Redesigning a minibinder against dihydrofolate reductase

The target is dihydrofolate reductase from Verrucomicrobiae, the enzyme that reduces dihydrofolate to tetrahydrofolate. Its site combines a hydrophobic patch with a rim rich in lysine and arginine.

Target sequence: MSRPVMKAIVGMASNRVIGKDGDLAWRLPEDLKWFKRVTIGHPIIMGRKTMDSLPNGPLPKRRNVVISRSVSQGPEGFEMVGSCEEAIELLKDEEAIFVIGGAQIYAEMIPQCDEVLLSYVFHPYEGDTFLPQFEGGFELVEVLHRDEDFELRRYRASAR

Starting binder, 64 residues: QSFSRAVYFFALHFLDRFDENDDDDVEIDVEPFRTEDGRRAFRFVFEFSRDGTRTTVEVVFVER

The binder's first helix lies against target Leu32, Phe35 and Leu59, while the acidic loop after it meets target Lys36, Arg37 and Lys61. All structures and outcomes here come from prediction, with nothing measured. Each candidate makes two swaps in the binder and is compared with the best design so far.

1. p.Asp16Asn/p.Val26Leu. Asp16 forms a salt bridge with target Arg62, and Val26 a backbone hydrogen bond to target Lys33. The predicted effect on binding is strongly unfavorable. Leu26 keeps its bond, but Asn16 offers Arg62 only a hydrogen bond, so the lost charge is a plausible cause.

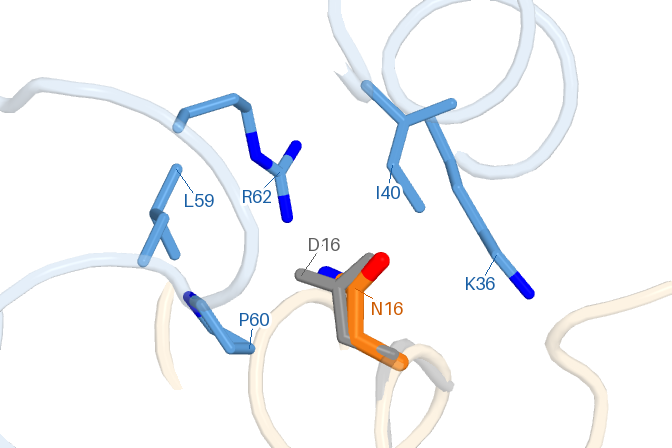
p.Asp16Asn near target Lys36, Pro60 and Arg62, with the old side chain gray, the new one orange and target residues blue. These views use one predicted model apiece and draw its polar contacts as dashes; only those that persist from model to model count as bonds in the text.

2. p.Ser2Asp/p.Phe42Asn. Ser2 grazes target Gly19, and Phe42, on the second strand, rests on target Ala25. The computed call is that binding is far down. The binder has no reliable placement, leaving no contacts to explain why.

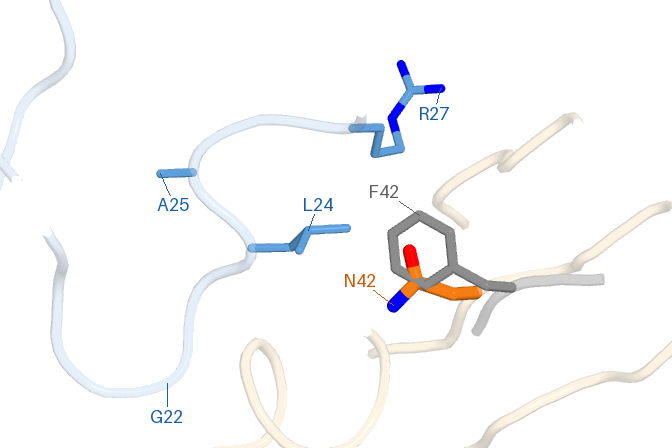
p.Phe42Asn near target Leu24, Ala25 and Arg27.

3. p.His13Phe/p.Val26Pro. Helix residue His13 touches target Asn56, and Val26 bonds to target Lys33. Together these swaps sharply lower predicted affinity. Phe13 adds target Pro60 and Pro26 keeps the backbone bond, but binder Asp22 loses its salt bridges to target Lys36 and Lys61, which may outweigh the gain.

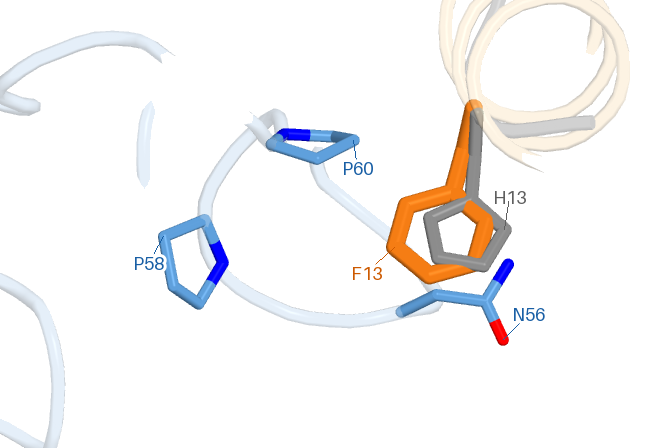
p.His13Phe near target Asn56, Pro58 and Pro60.

4. p.Asp24Glu/p.Val26Met. In the loop, Asp24 pairs with target Arg37 and Val26 bonds to target Lys33. The change seems to hurt modelled binding. Met26 retains its bond, while Glu24 finds no stable partner, suggesting that charge alone does not secure this pairing.

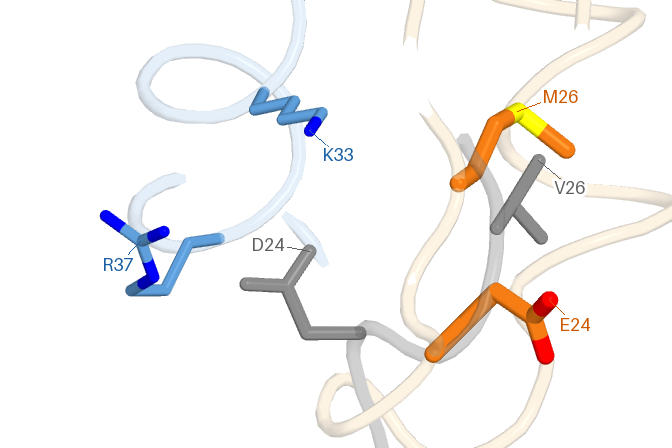
p.Asp24Glu/p.Val26Met near target Lys33 and Arg37.

5. p.Leu15Arg/p.Asp19Glu. Leu15 lies against target Leu32, Lys33 and Lys36, and Asp19 pairs with that same Lys36. After these swaps, expected affinity is much lower. The binding mode is uncertain, but an arginine between two target lysines may be repelled.

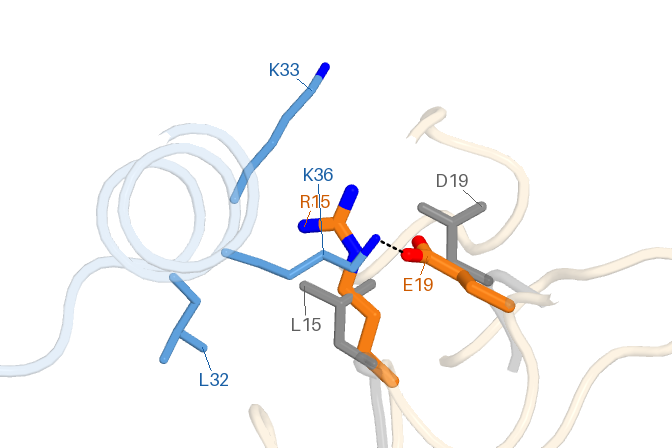
p.Leu15Arg/p.Asp19Glu near target Leu32, Lys33 and Lys36.

6. p.Leu12Tyr/p.Phe42Met. Leu12 nestles among target Leu32, Phe35 and Leu59, while Phe42 meets target Ala25. The predicted effect is heavily unfavorable. No dependable complex emerges, perhaps because tyrosine crowds a patch that fits leucine.

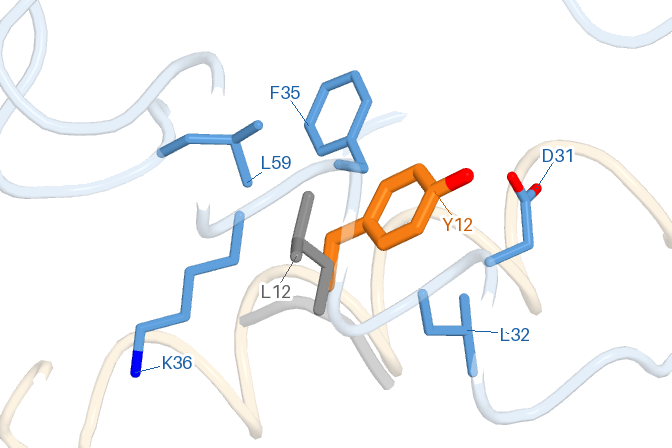
p.Leu12Tyr near target Leu32, Phe35 and Leu59.

7. p.Arg5Tyr/p.Tyr8Ala. Arg5 touches target Ser53, while Tyr8 contacts target Leu28, Leu32 and Phe35 and hydrogen-bonds to target Asp31. By the prediction, binding is down. Tyr5 reaches target Ile18 and Trp26, and Ala8 meets only Trp26. The new contacts probably cannot replace Tyr8's ring and hydroxyl.

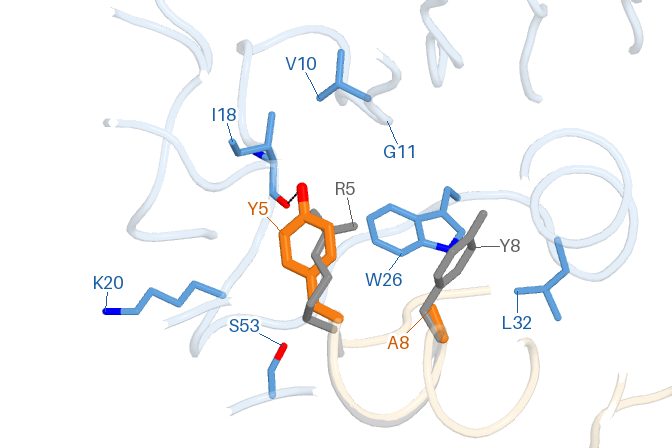
p.Arg5Tyr/p.Tyr8Ala near target Ile18, Trp26, Leu32 and Ser53.

8. p.Asp19Tyr/p.Asp24Trp. These loop aspartates pair with target Lys36 and Arg37, respectively. The swaps cut computed affinity steeply. Tyr19 only brushes Lys36 and Trp24 has no lasting contact, so two salt bridges appear to be traded for little.

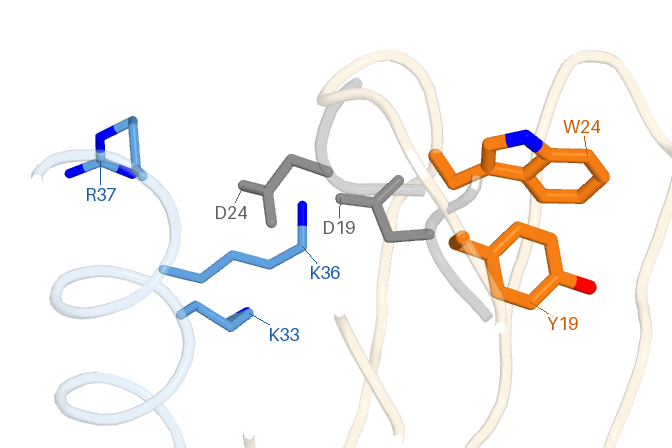
p.Asp19Tyr/p.Asp24Trp near target Lys33, Lys36 and Arg37.

9. p.Arg5Ala/p.His13Tyr. On the helix, Arg5 touches target Ser53 and His13 target Asn56. The change seems to help predicted binding, and this becomes the best design so far. Ala5 nearly lets go of Ser53, Tyr13 spans target Asn56 and Pro60, and binder Asp16 gains a backbone hydrogen bond to target Lys61. Phenylalanine made the same ring contacts in candidate 3, so tyrosine's hydroxyl or the different accompanying swap may matter.

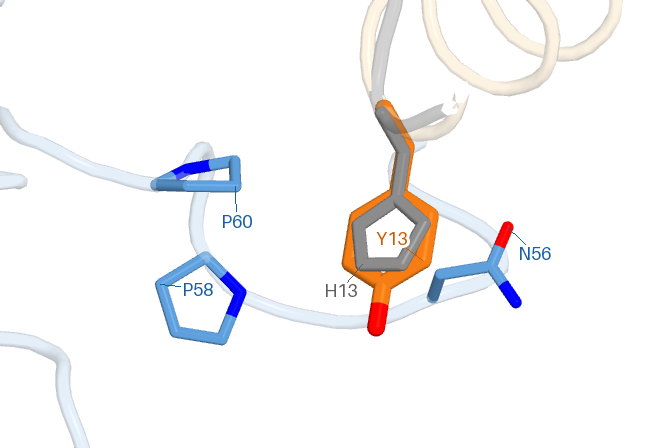
p.His13Tyr near target Asn56, Pro58 and Pro60.

10. p.Ser2Asn/p.Val26Pro. Ser2 now has no regular partner, and Val26 bonds to target Lys33. Afterwards, modelled affinity is about the same, and the swaps are not kept. Asn2 skims target Ser53, and Pro26 preserves the bond, which presumably needs only a backbone carbonyl. Proline's tolerance here casts some suspicion on Phe13 in candidate 3.

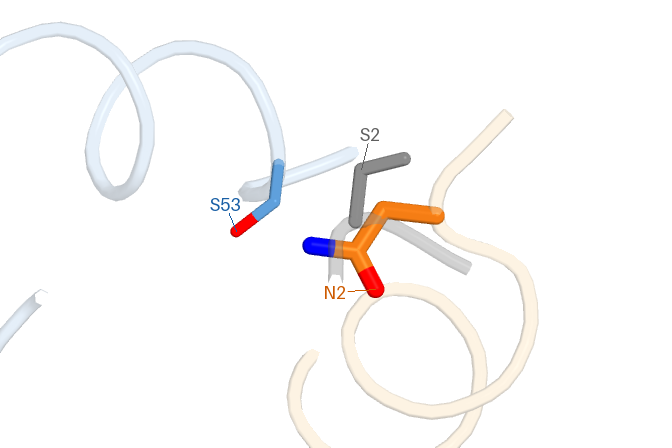
p.Ser2Asn near target Ser53.

11. p.Leu12Phe/p.Arg40Val. Leu12 contacts target Leu32, Phe35, Lys36 and Leu59, while Arg40, on the second strand, has no consistent partner. The computed effect on binding is unfavorable. Val40 remains unengaged and Phe12 adds target Arg62, but the binder shifts, and its Tyr13 leaves target Pro60. The larger ring may displace the helix.

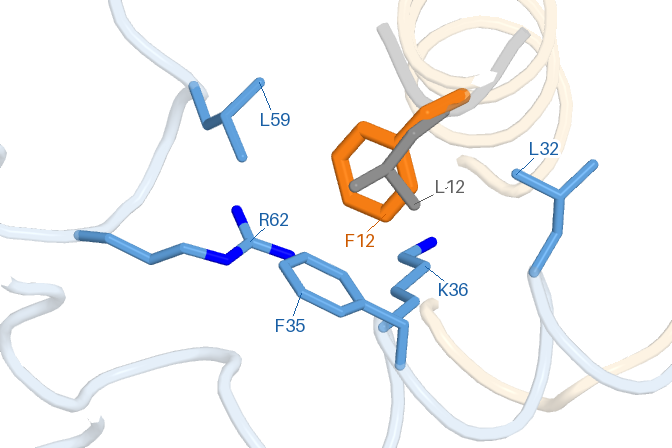
p.Leu12Phe near target Leu32, Phe35, Leu59 and Arg62.

12. p.Leu12Trp/p.Leu15Met. Both leucines touch target Leu32 and Lys36, with Leu12 also reaching target Phe35 and Leu59. The call from the prediction is that binding is sharply down. No trustworthy arrangement results. Every aromatic tried at position 12 accompanies a loss, which suggests limited room.

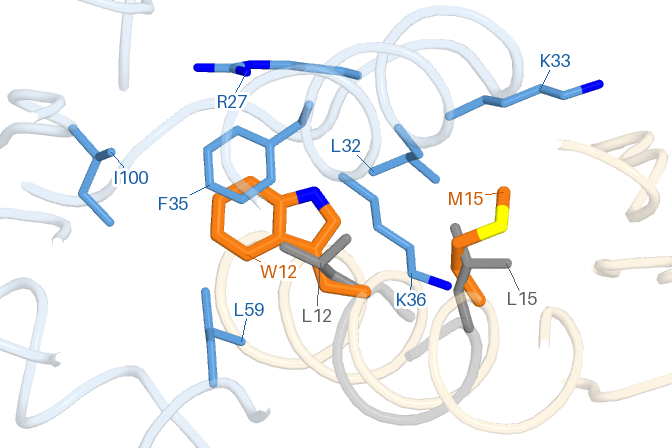
p.Leu12Trp/p.Leu15Met near target Leu32, Phe35, Lys36 and Leu59.

13. p.Ile28Phe/p.Pro32Asp. On the first strand, Ile28 touches target Pro29, while Pro32 makes no stable contact. These swaps greatly lower expected affinity. Asp32 finds no partner, and Phe28 spreads onto target Leu32 and Lys33. Binder Ala11 loses Leu32, and binder Tyr8 a hydrogen bond to target Asp31, so the ring may intrude on the helix's footing.

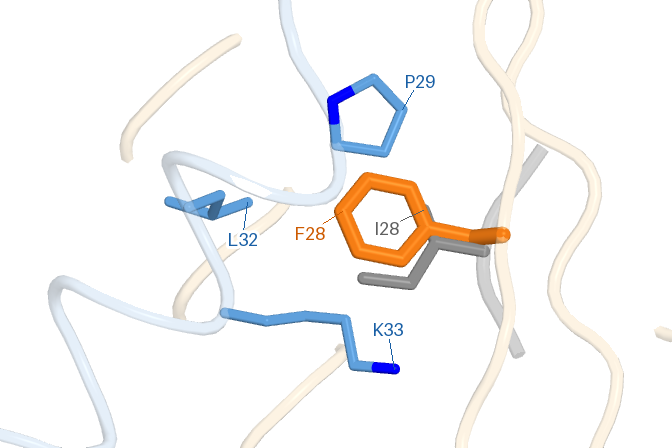
p.Ile28Phe near target Pro29, Leu32 and Lys33.

14. p.Leu15Gly/p.Asp22Pro. Leu15 covers target Leu32, Lys33 and Lys36, and Asp22 bridges target Lys36 and Lys61. The change seems to hurt predicted binding badly. The binder cannot be placed with assurance. Glycine removes hydrophobic surface and tends to loosen helices, while proline removes a charge, and either could be responsible.

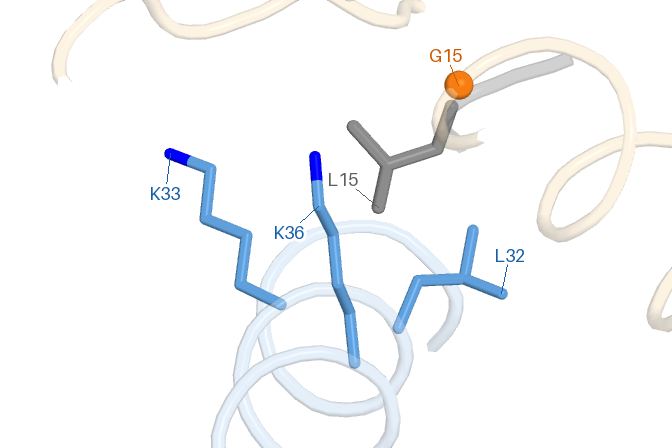
p.Leu15Gly near target Leu32, Lys33 and Lys36.

15. p.Tyr13Pro/p.Asp22Pro. Tyr13 lies across target Asn56 and Pro60, and Asp22 pairs with target Lys36 and Lys61. With these swaps, computed affinity is far lower. The placement is again unresolved. Proline probably disrupts the helix at position 13, though Pro22 is common to this loss and the previous one.

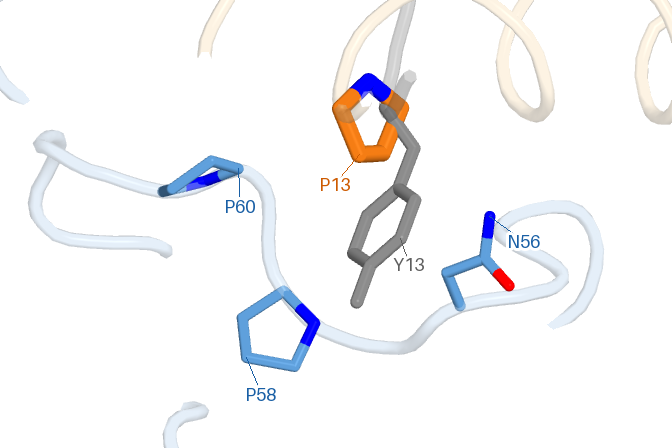
p.Tyr13Pro near target Asn56, Pro58 and Pro60.

16. p.Ser4Gly/p.Phe42Val. Ser4, early in the helix, touches target Lys20, and Phe42 by now has no steady partner. The modelled effect on binding is favorable, making this the best design so far. Gly4 forms a main-chain hydrogen bond with target Asp21, and binder Val42, Val7 and Tyr8 all gain target Trp26. The smaller side chains may together make room for that tryptophan.

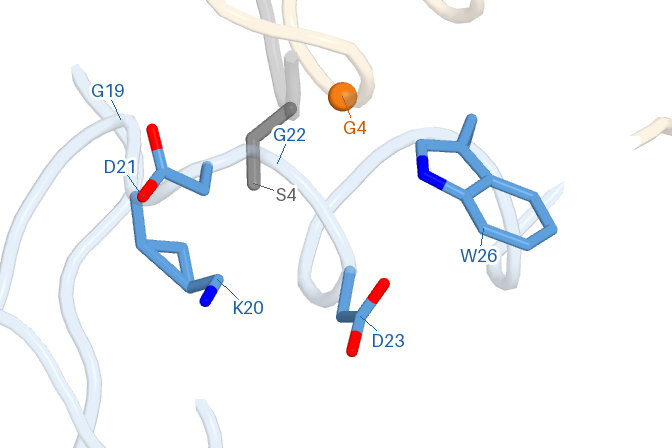
p.Ser4Gly near target Lys20, Asp21 and Trp26.

17. p.Tyr13Ser/p.Val26Glu. Tyr13 covers target Asn56 and Pro60, and Val26 bonds to target Lys33. The predicted call is that binding is far down. Glu26 gains a salt bridge to target Lys36, but Ser13 scarcely reaches its neighbors, and binder Leu15 loses target Lys33 and Lys36. The new charge pair apparently cannot offset the lost packing.

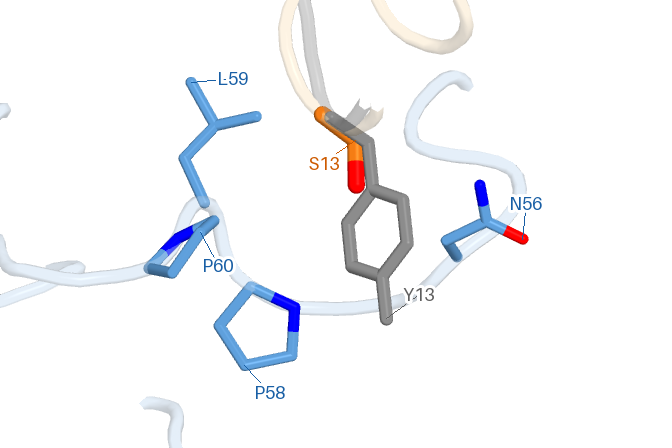
p.Tyr13Ser near target Asn56, Leu59 and Pro60.

18. p.Asp19Val/p.Glu20Pro. In the loop, Asp19 pairs with target Lys36, and Glu20 grazes target Lys61. These swaps raise predicted affinity and are kept. Pro20 makes only glancing contact, but the backbones of binder Val19 and Leu15 hydrogen-bond to Lys36, and binder Asn21 bonds to Lys61. The salt bridges of binder residues 19 and 22 vanish, so a reshaped, perhaps stiffer loop seems to more than compensate.

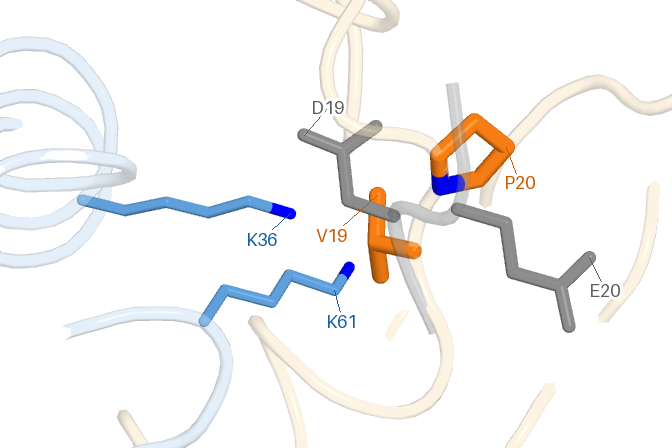
p.Asp19Val/p.Glu20Pro near target Lys36 and Lys61.

The overall best is candidate 18, carrying p.Ser4Gly/p.Arg5Ala/p.His13Tyr/p.Asp19Val/p.Glu20Pro/p.Phe42Val. It is predicted to bind far better than the start, with a confidently modelled interface.

Final binder: QSFGAAVYFFALYFLDRFVPNDDDDVEIDVEPFRTEDGRRAVRFVFEFSRDGTRTTVEVVFVER

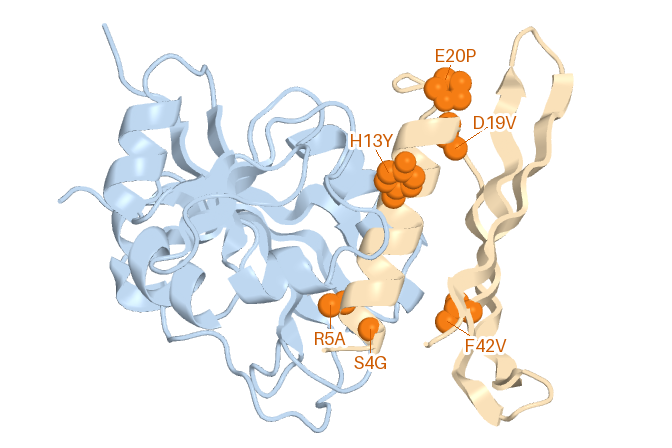
The whole final complex, with the target pale blue, the binder pale orange and side chains that differ from the start as orange spheres.

The predictions favor a binder anchored by its helix, although paired swaps leave individual contributions uncertain. Binder Tyr8 supplies a ring for target Leu32 and Phe35 and a hydrogen bond to target Asp31. Binder Phe9, never varied, sits against target Leu54, Leu59 and Ile100. Leucine suits binder positions 12 and 15 over target Leu32, tyrosine suits 13 beside target Asn56 and Pro60, and aspartate suits 16 opposite target Arg62.

Around that core, the predictions favor small residues at binder positions 4 and 5, valine at 42 against target Trp26, and a Val19–Pro20 loop that lets backbone groups meet target Lys36. They disfavor aromatics at binder positions 12 and 28, arginine or glycine at 15, and proline or serine at 13. Favored designs preserve the helix's fit, even at the cost of loop salt bridges.